Client: The target is phage protein Gp23, from Pantoea: MSFGALLTDSQGVPFYIDGTRPLTLVNKVVYSVPSPGGLRSIDLYPNDGVMRFVFIQDNAGTTSNYCSWLQMDSNTWRLYMNYQTGTSVTVFIFGYANQPVPAWGVAIWDAQNNCILTNESKVLRDVTSLGDQSSDTNSGFRYTGTLAGSWAVAPFWSGLFTGVDNSTGQARPVSATFYLAAHFNGSQTFLRSGIGQGSVDGNVSNPSYSNSRCLLTCINVDKY

The starting minibinder is: MEIVRVENFPKDEKDEIKMTLEELAGGKFRVRLEYPHSDKEAEDEVLDDIHDLLDYMQEKFNGN

Backbone model:
Amino acid sequence: MSFGALLTDSQGVPFYIDGTRPLTLVNKVVYSVPSPGGLRSIDLYPNDGVMRFVFIQDNAGTTSNYCSWLQMDSNTWRLYMNYQTGTSVTVFIFGYANQPVPAWGVAIWDAQNNCILTNESKVLRDVTSLGDQSSDTNSGFRYTGTLAGSWAVAPFWSGLFTGVDNSTGQARPVSATFYLAAHFNGSQTFLRSGIGQGSVDGNVSNPSYSNSRCLLTCINVDKY
Amino acid sequence: MEIVRVENFPKDEKDEIKMTLEELAGGKFRVRLEYPHSDKEAEDEVLDDIHDLLDYMQEKFNGN
């Protein structure tokens, strides 16, 4: 939850306080997974030190273990995903950006000559936190829930599985990572975790699950 | 935040709605709407925060 002053300081309450410049939608990426499906990545935005707040929705299915997550290198933030062919994933990216002046309407500037708000601005608002960090079953990778309407979730790391795979006759450490996901079916959004990287195969011994106990930070996306 | 400029668009004589804005103590905003090319009465409202201001702007300008 890097520079998530809007997200972390809120703890379920929006950060937006008197004198704070609004965060606005700077990009909406819709990606349809081609054939073949499975693990892949796409570039989202540069790793340039500019703060961005990301929410993700997919149509991978109500109880799907598919998900997407963010990773970076020195140059680029990428969306990693593991969906089947034909799955649609939508990424909502918010940040501080000068607003284009509208053809019709009103625009507002601050003292630094930034256009901070117009009647056409798509402002991040009503950030909602779900779950209970003190509860193992109601947090992190164990959280499940349903919301009416179209919602996107911050794709936080939510848990880790580790074990030893003995299926080949040699002990081999294995792991799987979990990330939050929002599965929209056209009328409802199902919040849960998916398995990002890794897998669990047959002869796994010494299994261990670690729950991050993160909250599910989400927004309704009908207006974006 | 210190708001120093509010501009209405388009900037020509065809403005049907003109908004002015004053930032008040406590993060509130006083807005005034004028309708230079119609008989509608001017509106004068106090809004509680910037999200209320956004909603007001959208109601008044995106509904035309």

Consultant: Every structure and outcome here is a computed prediction, plausible but unverified by experiment.

Client: How would you describe the impact of His51Phe on binding?

Consultant: Positive, by prediction. On the binder's helix, His51 lies against target Arg125; Phe keeps that contact and also reaches target Val123. The greasier ring probably suits the nonpolar valine. This becomes the best design so far.

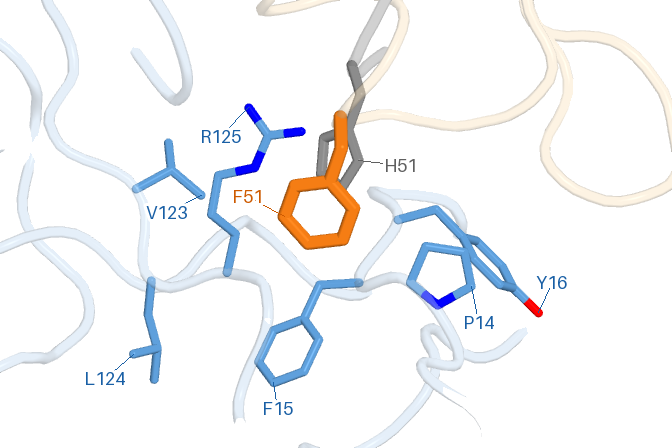
His51Phe near target Val123 and Arg125, with the old side chain gray, the new one orange and target residues blue. Here and below, any dashes link polar atoms that lie close in one sampled model; the text goes by what most predictions agree on, which may be fewer bonds.

Client: Is the Asn8Met variant a stronger binder than the best design so far?

Consultant: No, it is predicted to be weaker. Asn8, on the binder's first strand, only grazes target Gly105 and Val106, whereas Met settles against Val106. The added contact doesn't explain the decline. Asn8 stays.

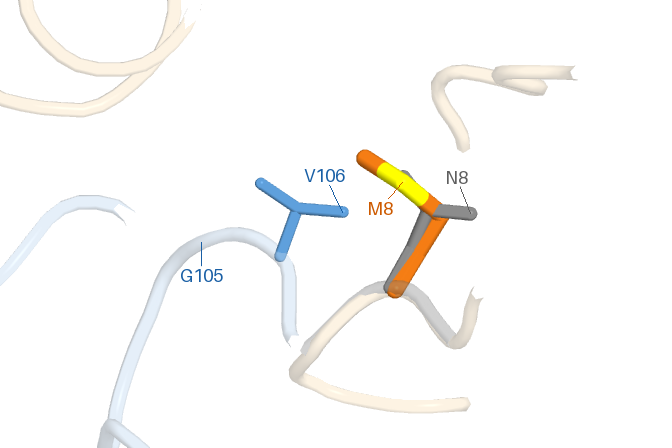
Asn8Met beside target Gly105 and Val106.

Client: Tell me if Asn8Ser + Phe61Tyr compromises binding.

Consultant: It doesn't; predicted binding strengthens, and both carry forward. Ser8 remains peripheral. Like Phe, Tyr61 on the helix covers target Gly105, Val106 and Asn119, with a backbone hydrogen bond to target Trp104. Elsewhere, binder Val6 gains target Ile108 and binder Gln58 bonds to Asn119's backbone, though other contacts lapse. Neither substitution can take sole credit.

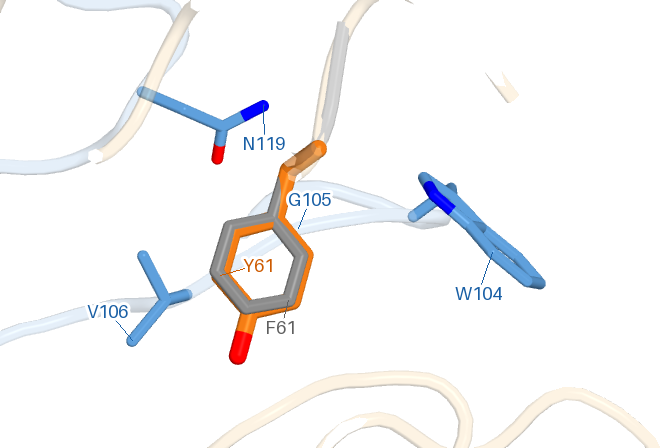
Phe61Tyr among target Trp104, Gly105, Val106 and Asn119.

Client: So if I introduce Phe9Tyr, does binding go down?

Consultant: No, it is expected to hold steady. Either ring at this loop position rests on target Val101 and Trp109, and the backbone bond to target Gly105 persists, although binder Tyr61 loses its bond to target Trp104. The hydroxyl seems to add little, so Phe9 stays.

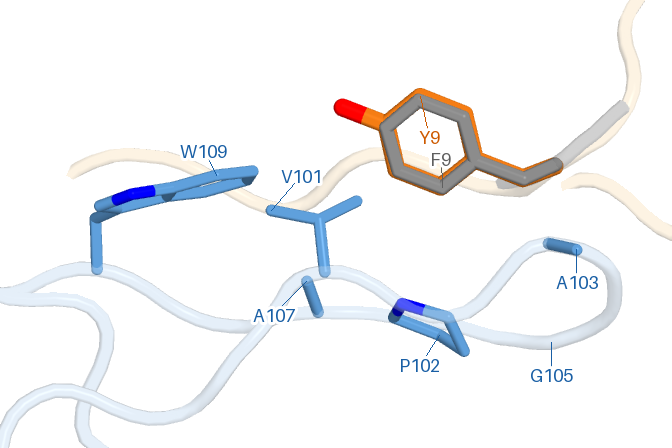
Phe9Tyr near target Val101, Gly105 and Trp109.

Client: What is the impact of Glu2Lys + Ile3Asp + Arg5Met?

Consultant: Strongly negative, the prediction says, and the binder shifts position. Lys2 loses Glu's backbone bond to target Ala111, which Asp3 takes up while abandoning Ile's contact with target Ile108. Met5 still lies on target Trp109 but lacks Arg's hydrogen bond to target Asn113. Binder Val4 also loses its backbone bond to Trp109, suggesting that the pairing of binder and target strands frays. All three are dropped.

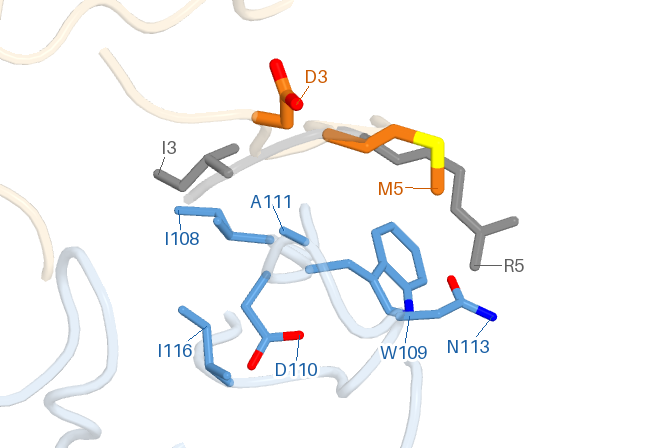
Arg5Met and Ile3Asp near target Ile108, Trp109, Ala111 and Asn113.

Client: Does Val4Tyr + Arg5Gln bind more strongly than the best design so far?

Consultant: No, more weakly, as modelled. Tyr4 reaches target Ile108 and Ile116 but gives up Val's backbone bond to target Trp109. Gln5 keeps its own backbone bond there, yet loses Arg's side-chain contacts with Trp109 and target Asn113. The binder's first three residues lose contacts too, perhaps displaced by the bulky ring. Neither is kept.

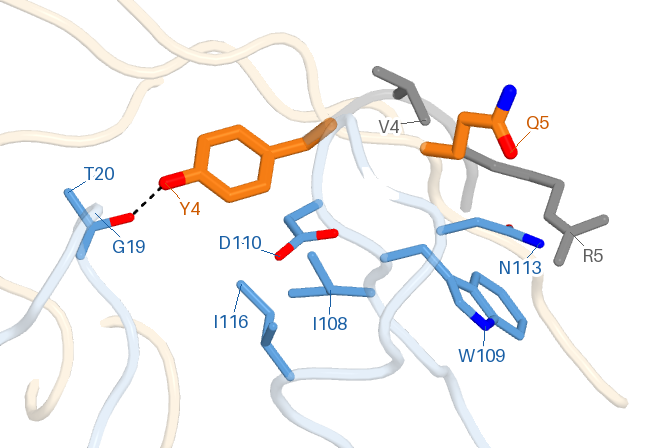
Val4Tyr and Arg5Gln near target Ile108, Trp109, Asn113 and Ile116.

Client: Tell me whether Asp48Val + Tyr61Ile compromises binding.

Consultant: Yes, predicted binding suffers, so both are discarded. Loop position 48 has no lasting target contact either way. Ile61 touches target Gly105, Val106 and Asn119 as Tyr does, but loses the backbone bond to target Trp104. A flat ring may fit better, though Val48 could also be responsible.

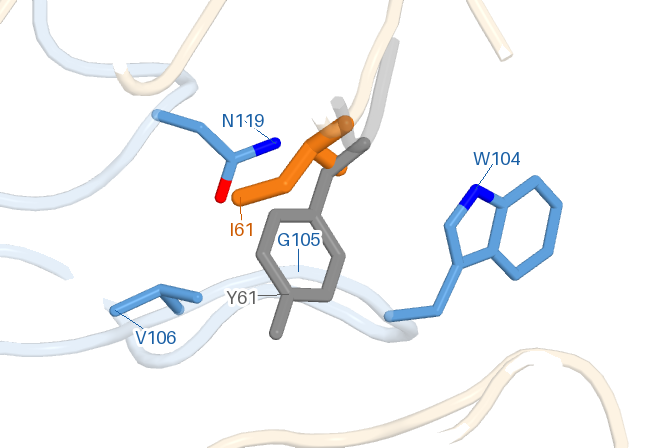
Tyr61Ile among target Trp104, Gly105, Val106 and Asn119.

Client: If I introduce Met57Thr + Asn64Val, does binding go down?

Consultant: Yes, it is predicted to drop sharply. From the helix, Met57 spans target Val106, Ile108, Leu117, Thr118 and Asn119. Thr loses Ile108, Leu117 and Thr118, meeting target Trp104 and Gly105 instead; it is probably too short and polar for this hydrophobic patch. At the binder's tip, Val64 also loses Asn's contact with Trp104. Neither goes forward.

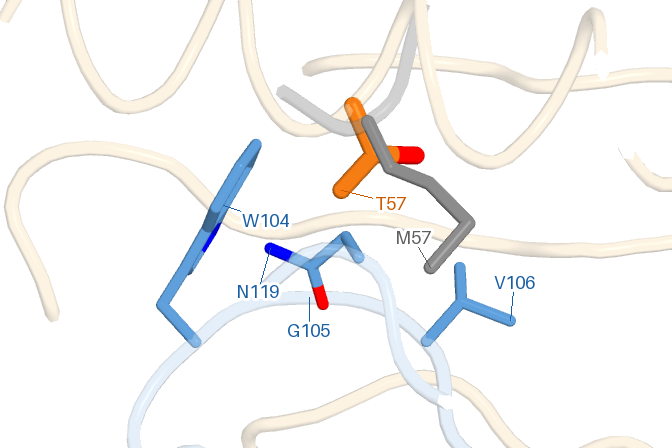
Met57Thr near target Trp104, Gly105, Val106 and Asn119, with the old binder laid onto the new pose.

Client: How would you describe the impact of Glu7Lys + Tyr61Phe?

Consultant: Negligible, by prediction, so the best design so far stands. Lys7 preserves Glu's backbone bond to target Ala107 and its contact with target Trp109, despite the reversed charge. Phe61 covers the same patch as Tyr, without the backbone bond to target Trp104. Unless the effects cancel, neither that bond nor the hydroxyl seems essential.

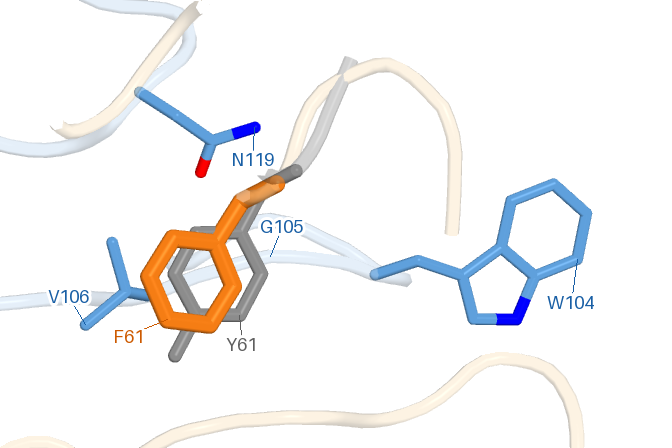
Tyr61Phe among target Trp104, Gly105, Val106 and Asn119.

Client: Is Glu2Lys + Asp55Glu a stronger binder than the best design so far?

Consultant: No, it is computed to be far weaker, and is set aside. Lys2 keeps the backbone bond to target Ala111 but no longer nestles against it. On the helix, Glu55 retains Asp's salt bridge to target Arg125. Such small contact changes don't account for so large a fall.

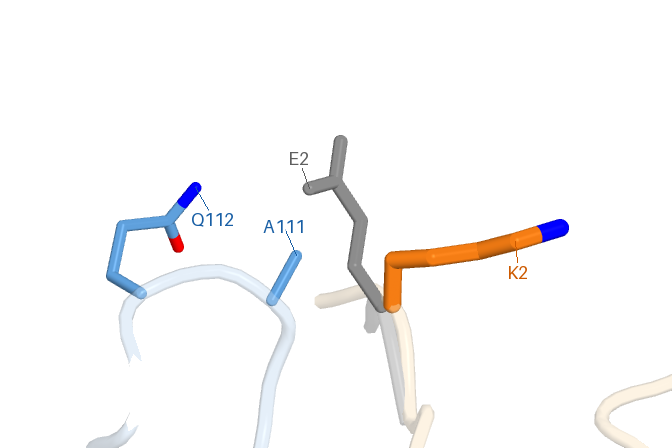
Glu2Lys beside target Ala111 and Gln112.

Client: Tell me if Glu7Arg + Ser8Tyr compromises binding.

Consultant: Yes, severely, according to the prediction, and both are rejected. Glu7 pairs with target Ala107 and Ser8 skims target Gly105 and Val106, but the variant has no reliable placement, so its contacts are unknown. Since Met at position 8 also fares poorly, bulk there is a possible cause.

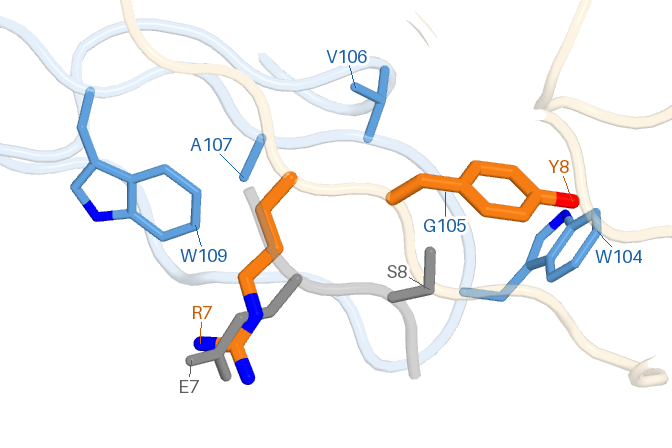
Glu7Arg and Ser8Tyr near target Gly105, Val106, Ala107 and Trp109.

Client: So with Phe9Tyr + Lys14Pro + Asp15Pro, does binding go down?

Consultant: No, predicted binding goes up, making this the best design so far. Tyr9 trades target Trp109 for target Pro102 and Ala107, and binder Glu7 gains a hydrogen bond to Trp109. Neither proline holds a target contact, whereas Asp15 touches target Trp104. Because Phe9Tyr alone makes little difference, the prolines probably contribute, perhaps by stiffening the binder's loop.

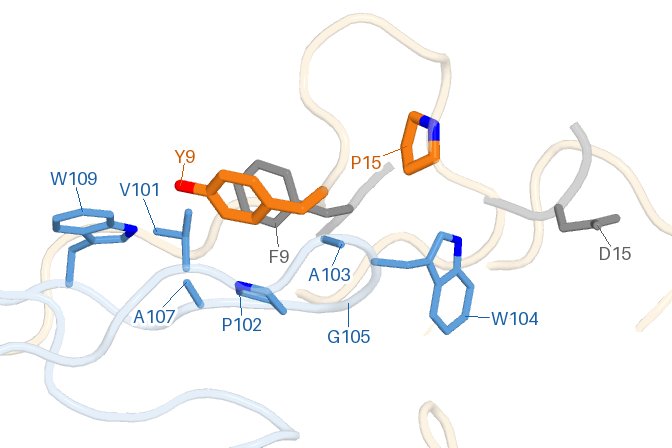
Phe9Tyr and Asp15Pro near target Val101, Pro102, Trp104, Ala107 and Trp109.

Client: What impact does Ile17Val + Leu21Val have?

Consultant: A negative one, as modelled. Loop residue 17 loses its faint touch on target Trp104. Leu21, on the binder's second strand, presses against target Ile108, which Val scarcely reaches. Shortening both may loosen the interface or the binder's own core. Ile17 and Leu21 stay.

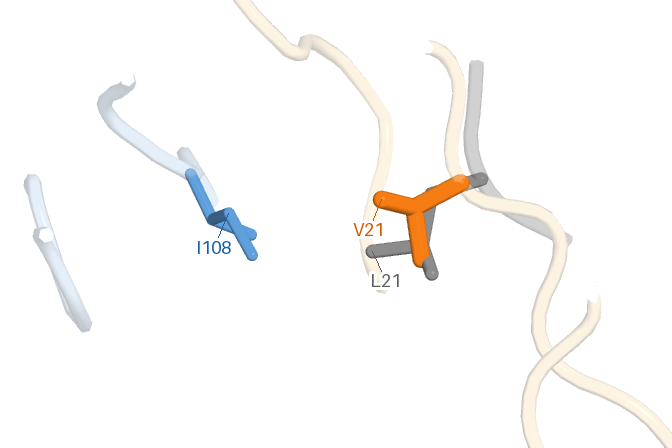
Leu21Val beside target Ile108.

Client: Is Glu2Lys + Glu7Tyr + Gln58Tyr stronger than the best design so far?

Consultant: No, it is expected to be weaker, and none is retained. Lys2 loses the backbone bond to target Ala111. Tyr7 still lies on target Trp109 but lacks Glu's hydrogen bond to it. Tyr58, like Gln, only brushes target Asn119, while binder Asn62 loses its bond to that residue's backbone. The blame can't be apportioned.

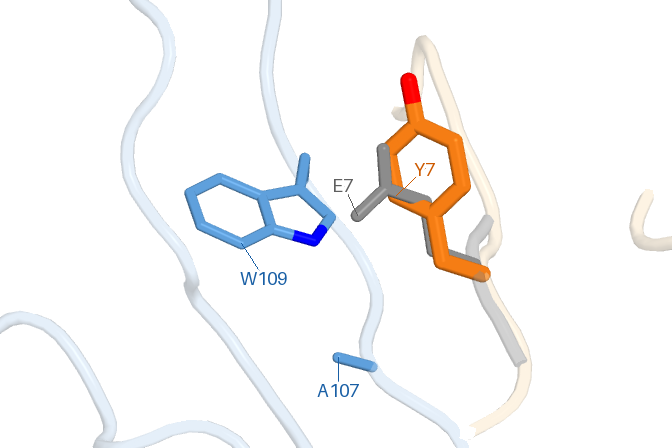
Glu7Tyr beside target Ala107 and Trp109.

Client: Tell me if Arg5Phe compromises binding.

Consultant: Yes, predicted binding is compromised, so Arg5 stays. Phe keeps the backbone bond and packing with target Trp109, but cannot hydrogen-bond to target Asn113. Met and Gln lose that bond too, suggesting Arg's reach and polar tip both matter.

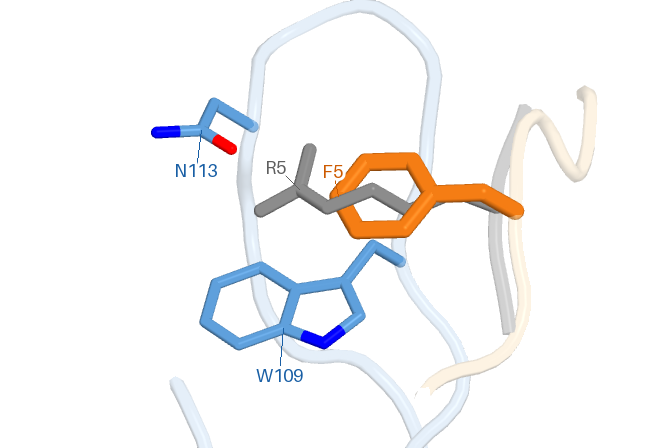
Arg5Phe beside target Trp109 and Asn113.

Client: Which design is best overall?

Consultant: The one carrying Asn8Ser + Phe9Tyr + Lys14Pro + Asp15Pro + His51Phe + Phe61Tyr. It is predicted to bind far better than the start, with a confidently modelled interface: MEIVRVESYPKDEPPEIKMTLEELAGGKFRVRLEYPHSDKEAEDEVLDDIFDLLDYMQEKYNGN

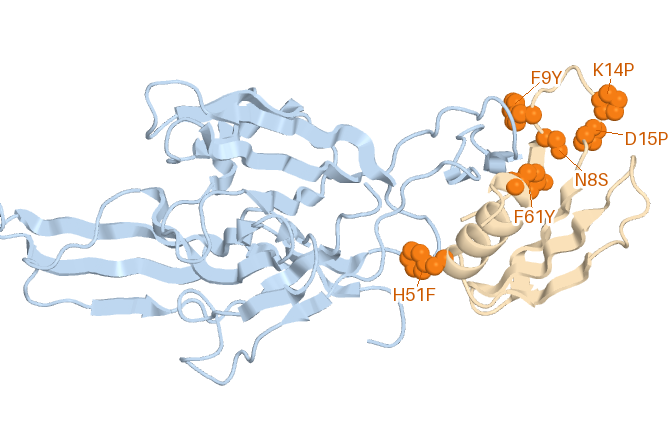
The whole final complex, target pale blue and binder pale orange, with side chains that differ from the start as orange spheres.

Client: What does this target want from a binder?

Consultant: The predictions favor backbone pairing from binder positions 2 through 9 along target Gly105 to Ala111, with Arg5 reaching target Asn113, a small residue at 8 and an aromatic at 9. They favor long hydrophobic side chains, binder Leu21 and Met57, against target Ile108. On the binder's helix, they favor Phe51 at target Val123, an acid at 55 facing target Arg125, and an aromatic at 61 and Asn62 beside target Asn119. Prolines at binder 14 and 15 may help indirectly.

They disfavor Phe at 5 and Met at 8. Less certainly, since these come only in combinations, they argue against Lys at 2, a bulky ring at 4, and shortening 21 or 57.